The target is a thioesterase family protein from Puniceicoccales.

Target sequence: MSKTSQHTYRRRVEFSETDMAGIVHFSNFFRWMEAAEASLFRDLSIPLFQISGDHHGGWPRVRASCSYHAPIYFEDEVEIKLSIKAIKIRAIEYAFRFYKVTESDKQHIASGEMTTVFARKAKEDGKLESMSIPKELLDQIEDASPEALKA

Starting minibinder: MRRSVRRANGRLTLELRVDLASEAAAWEAADEMSRRIMRLIVRAPDPTASITLEGNTVTLVASVPESSGADELEALFDDLAEEFAPLDASSR

Predicted complex (target, then binder):
Amino acid sequence: MSKTSQHTYRRRVEFSETDMAGIVHFSNFFRWMEAAEASLFRDLSIPLFQISGDHHGGWPRVRASCSYHAPIYFEDEVEIKLSIKAIKIRAIEYAFRFYKVTESDKQHIASGEMTTVFARKAKEDGKLESMSIPKELLDQIEDASPEALKA
Amino acid sequence: MRRSVRRANGRLTLELRVDLASEAAAWEAADEMSRRIMRLIVRAPDPTASITLEGNTVTLVASVPESSGADELEALFDDLAEEFAPLDASSR
């Protein structure tokens, strides 16, 4: 009944995700944002990848950003809160907050943004073409309130 | 390649924007920038840093208090600019 505007994804930092100094490698924050997006779609029971006749639909990333406040290390537990910042005709803008979680505390350690576009690959020339967001998804999601984006 | 310096509210903010030859090169640049900036961040007081990728363009923005860490941040950005200048597509 109610639409979704936020989603929480949790994981532990793996050794392969850190550099030689033991600090999480930059590209993993982007991978974690993608994982949080996939986790949201899974929760909505909507596939991220759709095959339809001559077209294959997906959500290519057109912009991504991450801001760092504190390092995180191997074995840290990380909570990623995904918020739907804006729903456009053909794109979704996401905001992310990353928290290091302990038994007694939750520390905001990074923030991210990601813009994805709904696109299909035309069979004849293989070019990606942006398309309007599917109604099935629009019926289930809404923009997060300004108050929710602050949390 | 573009650089900017901003001093406001007691903080030094530096920006470096690099247009690479490909998206793969942009990701490699972002990885190197991230590694370099994170080492500074762990030692600096009240730092901020962000990396943005859009197409073939990587933008690094970082800020520290002018009272502490400014020299190190400036040196890092000078080093990064020297390293990436020959790789920047707009400089060719």

All structures and binding outcomes described here were computed, and none was measured.

## Mutant 1: M38L

The binder's M38, on helix 1, rested against the target's Y68. Replacing it with leucine left predicted binding about the same. L38 also reached Y68, suggesting that either hydrophobic side chain could cover this spot. The starting design remained the current lead.

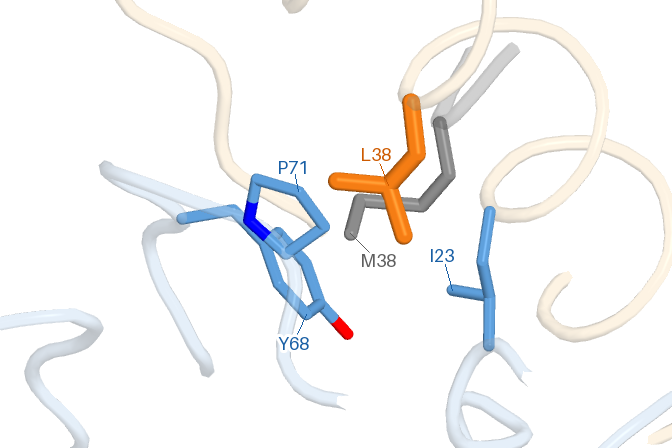
M38L beside target I23, Y68 and P71, with the old side chain in gray, the new one in orange and target residues in blue. Only one of the repeated predictions is pictured each time, with dashes for its possible hydrogen bonds; a bond that most other predictions lack is treated as absent in the text.

## Mutant 2: I51M

On the binder's strand 3, I51 touched target F26 and shared a backbone hydrogen bond with target C66. The I51M mutant was a better predicted binder and became the current lead.

M51 kept those contacts and also reached target F30, although binder T52 lost its hydrogen bond to target S65. Methionine is longer and more flexible than isoleucine, which probably let it fit against both aromatic rings.

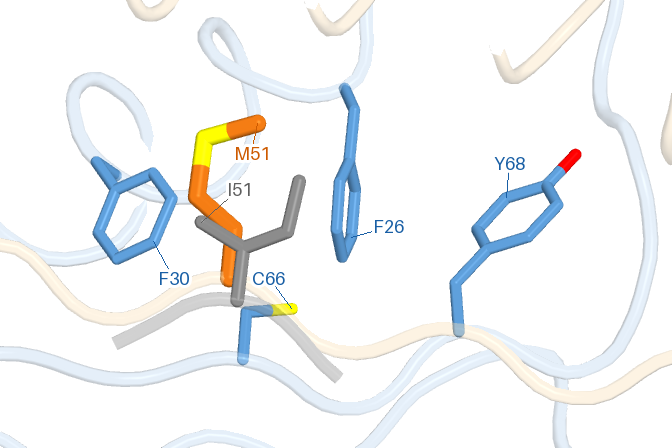
I51M with target F26, F30, C66 and Y68.

## Mutant 3: T52V

Next along the strand, T52 lay against the target's R63 and S65. T52V, which swapped its hydroxyl for a methyl group, scored level with the current lead and was not kept. Valine touched the same residues. With the hydrogen bond to S65 already gone, the hydroxyl may have had little to contribute.

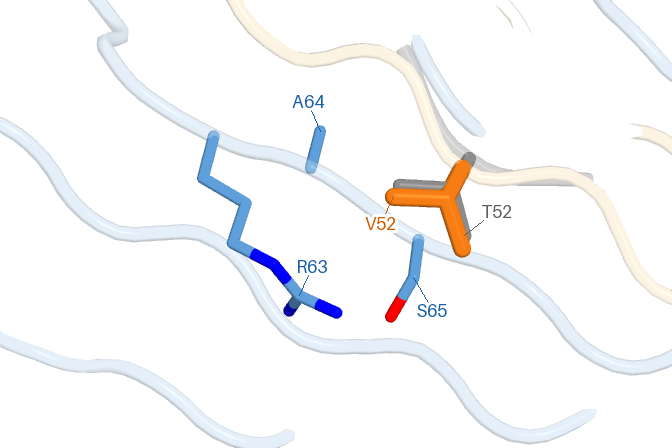
T52V alongside target R63, A64 and S65.

## Mutant 4: M51H

M51H put histidine where the binder's methionine met target F26 and F30. The predicted effect was negative, so M51 stayed.

H51 retained F26 and the backbone bond to target C66, but no longer reached F30. Losses elsewhere included the salt bridge from binder D31 to target R31 and the contact between binder M38 and F26. A rigid, polar ring probably suited this aromatic patch less well than a pliable hydrophobic chain.

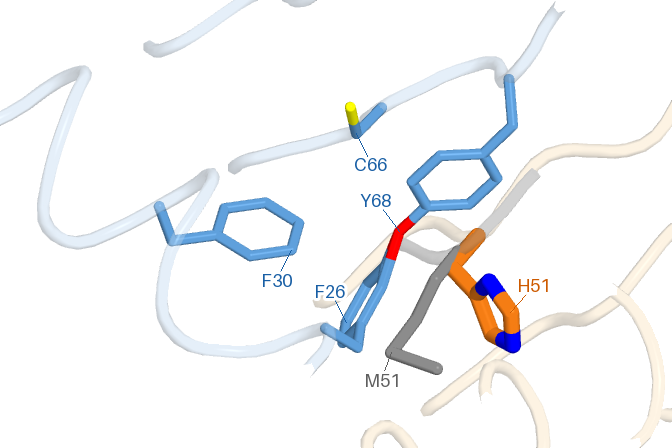
M51H with target F26, F30, C66 and Y68.

## Mutant 5: R35E

On helix 1, R35 leaned against target H25. Reversing its charge with R35E made no real difference to predicted binding, and the current lead stood. E35 still touched H25, while binder M38 lost contact with target I23. The sign of the charge seemed to matter little here.

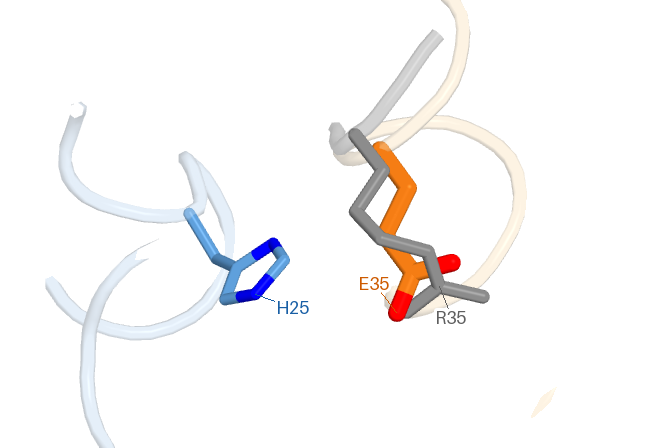
R35E next to target H25.

## Mutant 6: S50A

S50A removed the hydroxyl from a strand 3 serine that sat against target S67. The predicted effect was neutral, and serine was retained. Alanine made the same contact, so the hydroxyl was probably dispensable.

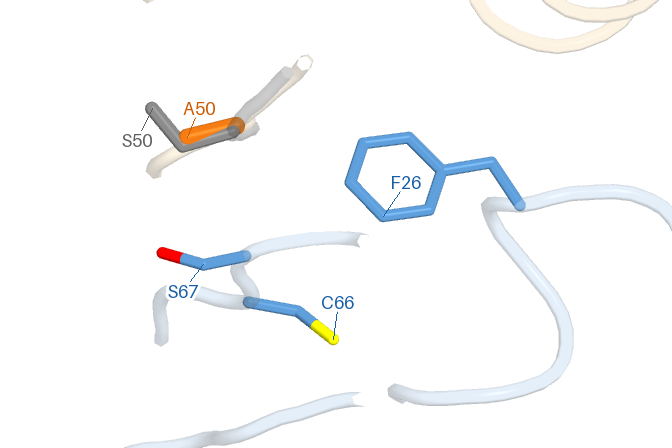
S50A with target F26, C66 and S67.

## Mutant 7: W27M

The bulky W27 on the binder's helix 1 touched target F30, R31 and R61. W27M scored far above the current lead and took its place.

M27 contacted target S27 and R31, giving up F30 and R61. Those contacts alone do not explain so large a gain. One possibility is that the rigid tryptophan fitted awkwardly, and a slimmer side chain let the helix settle more comfortably.

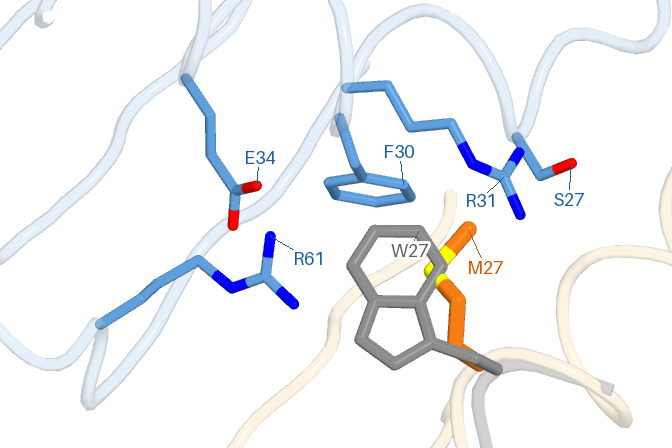
W27M among target S27, F30, R31, E34 and R61.

## Mutant 8: L53I

L53, on strand 3, pressed against target F30 and formed a backbone hydrogen bond with target A64. Exchanging it for its isomer, isoleucine, produced a far poorer predicted binder, and the replacement was dropped.

I53 kept both interactions, though binder M27 lost touch with target S27. That small change hardly accounts for the result. Isoleucine branches closer to the backbone, so its shape may have been harder to accommodate.

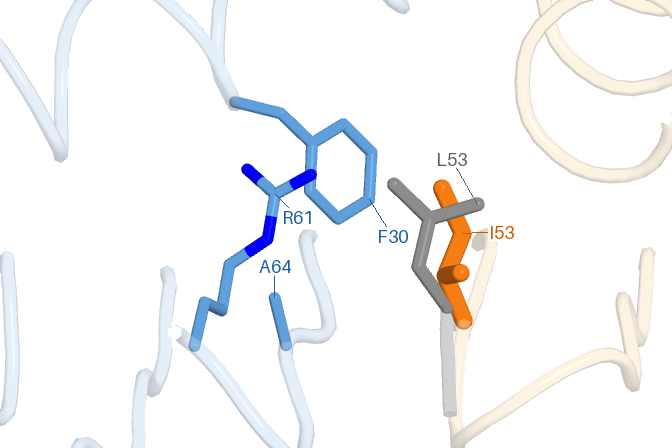
L53I with target F30, R61 and A64.

## Mutant 9: E54W

E54W placed a large aromatic ring on strand 3, where glutamate had lain against target R63. The mutant scored about the same as the current lead and was not carried forward. Tryptophan also lay against R63, suggesting that this position had spare room and did not need a negative charge.

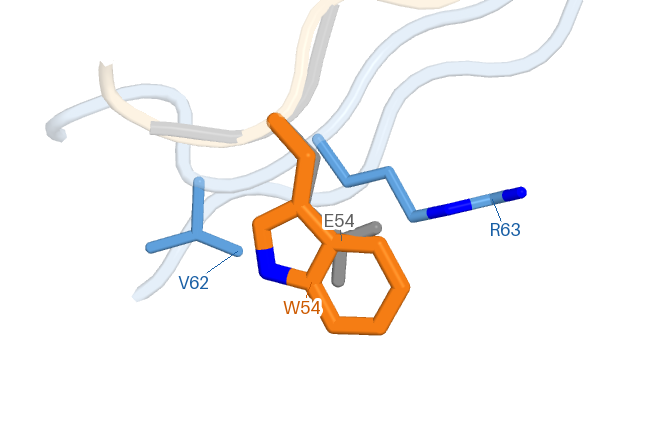
E54W beside target V62 and R63.

## Mutant 10: I41L

I41, on helix 1, had no consistent contact with the target. The predicted effect of I41L was positive, making this mutant the current lead.

L41 reached target F26 and Y68, and binder M27 gained a contact with target F30. Moving the branch farther from the backbone probably brought the hydrophobic tip of residue 41 within reach of the aromatic rings.

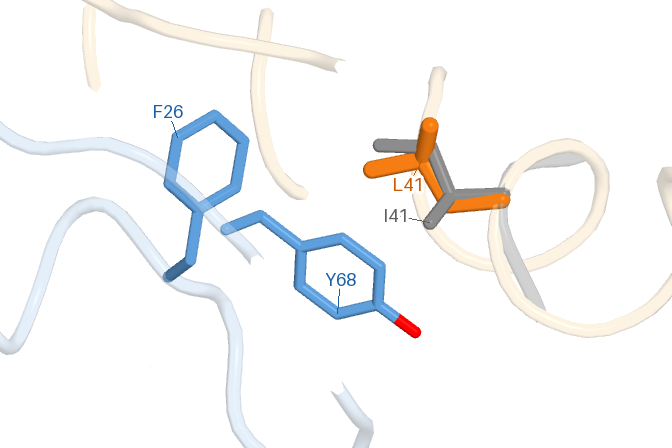
I41L with target F26 and Y68.

## Mutant 11: A49E

The small A49 on strand 3 met target Y68 through a backbone hydrogen bond. A49E scored far below the current lead and was discarded.

Glutamate preserved that bond and added contacts with target F26 and Y68. However, binder L41 lost Y68, binder S34 lost target S27, and binder M27 traded target F30 for R31. Pushing a charged group into an aromatic patch likely cost it favorable contact with water and disturbed the surrounding fit.

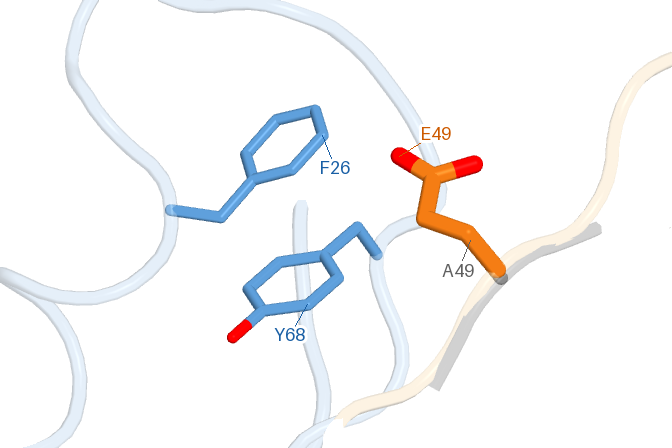
A49E with target F26 and Y68.

## Mutant 12: E54D

E54D shortened the binder's acidic side chain that rested on target R63. Predicted binding was essentially unchanged, so E54 stayed. D54 kept the contact and formed a salt bridge with R63, while binder T52 stopped touching that arginine. The changes may have offset each other, or the bridge may have been worth little in competition with water.

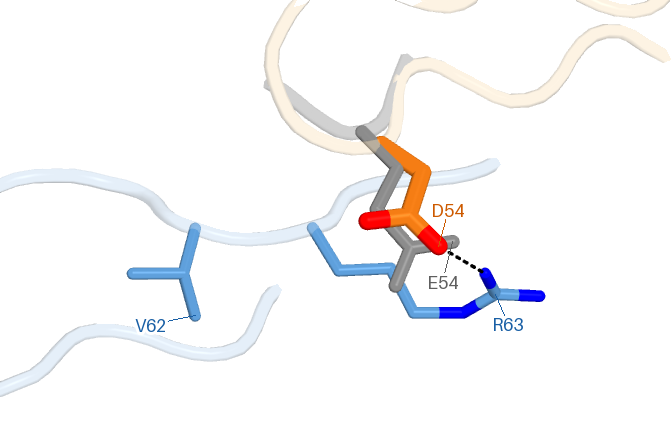
E54D beside target V62 and R63.

## Mutant 13: L41Y

L41Y introduced tyrosine where the helix 1 leucine touched target F26 and Y68. This mutant was a poorer predicted binder, and the current lead kept L41.

Y41 held both contacts and hydrogen-bonded to the backbone of Y68, while binder I37 gained F26. But binder M27, M38 and V42 lost their contacts with target F30, Y68 and I23, respectively. The larger ring probably shifted the helix at a cost the new bond could not repay.

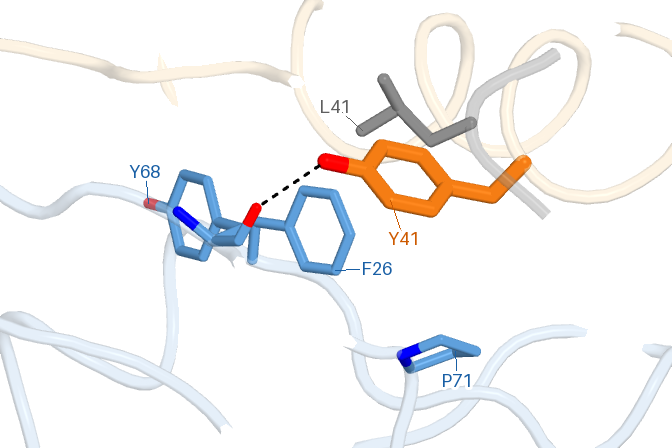
L41Y with target F26, Y68 and P71.

## Mutant 14: L53W

L53W enlarged the strand 3 leucine that contacted target F30 and bonded to the backbone of target A64. The predicted effect was strongly negative, and leucine stayed.

W53 kept the backbone bond but touched target R61 instead of F30. Binder M27 lost target S27 and F30, and binder S34 also lost S27. Together with L53I, this suggested a site that favored leucine's particular shape, where being hydrophobic was not enough.

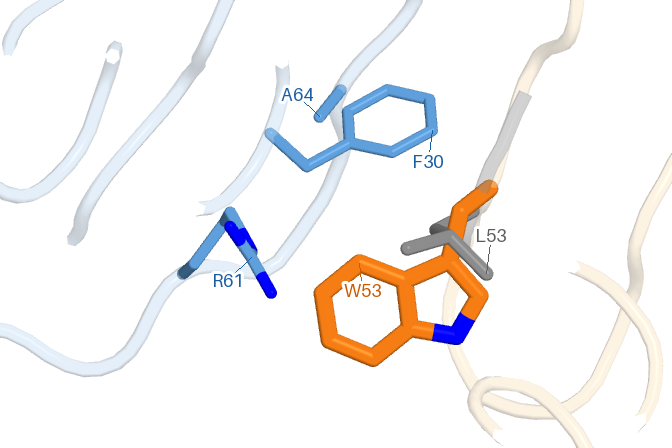
L53W with target F30, R61 and A64.

## Mutant 15: D31S

From helix 1, D31 made a hydrogen bond to target S27 and a salt bridge with target R31. D31S scored below the current lead and was not adopted.

Serine only grazed S27 and made neither polar interaction. Binder M27 also lost S27, and binder S34 lost target F26. Aspartate's charge and reach probably helped hold this stretch of helix in position.

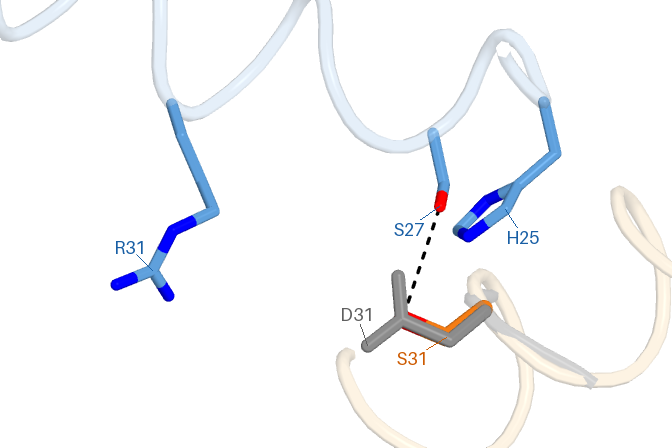
D31S near target H25, S27 and R31.

## The final design and what the target wants

The best design carried W27M, I41L and I51M, and was a far better predicted binder than the starting design, with a confidently modelled interface.

Final sequence: MRRSVRRANGRLTLELRVDLASEAAAMEAADEMSRRIMRLLVRAPDPTASMTLEGNTVTLVASVPESSGADELEALFDDLAEEFAPLDASSR

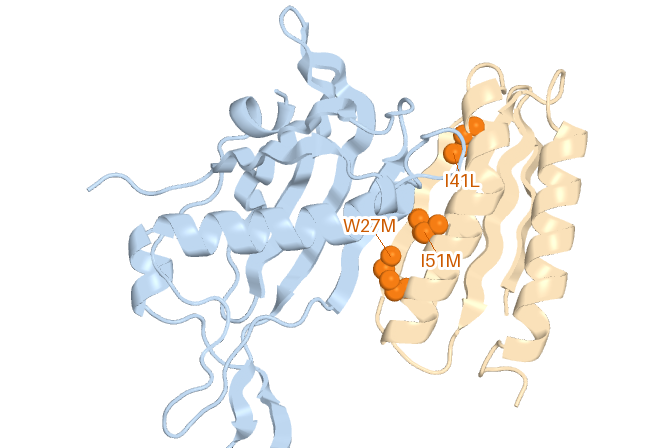
The whole final complex, with the target in pale blue, the binder in pale orange and the side chains changed by W27M, I41L and I51M as orange spheres.

The predictions favored a binder that paired a strand with the target's backbone and covered the aromatic patch of target F26, F30 and Y68. Binder positions 49, 51 and 53 supplied the backbone bonds, to target Y68, C66 and A64. Those bonds survived even in much poorer mutants, so side-chain fit appeared to decide the outcome.

On the binder, the preferred hydrophobic side chains were flexible methionines at 27 and 51 and leucines at 41 and 53, with a small alanine at 49. M38 and V42 extended the covered surface toward target I23 and P71, while aspartate at 31 provided a polar link to target S27 and R31. Binder positions 35, 38, 50, 52 and 54 tolerated the replacements tried without benefiting from them.

The predictions argued against large rings at binder positions 27, 41 and 53, isoleucine at 41, 51 and 53, and trimming D31 to serine. They also favored keeping charged or polar side chains, such as glutamate at 49 and histidine at 51, away from the aromatic patch.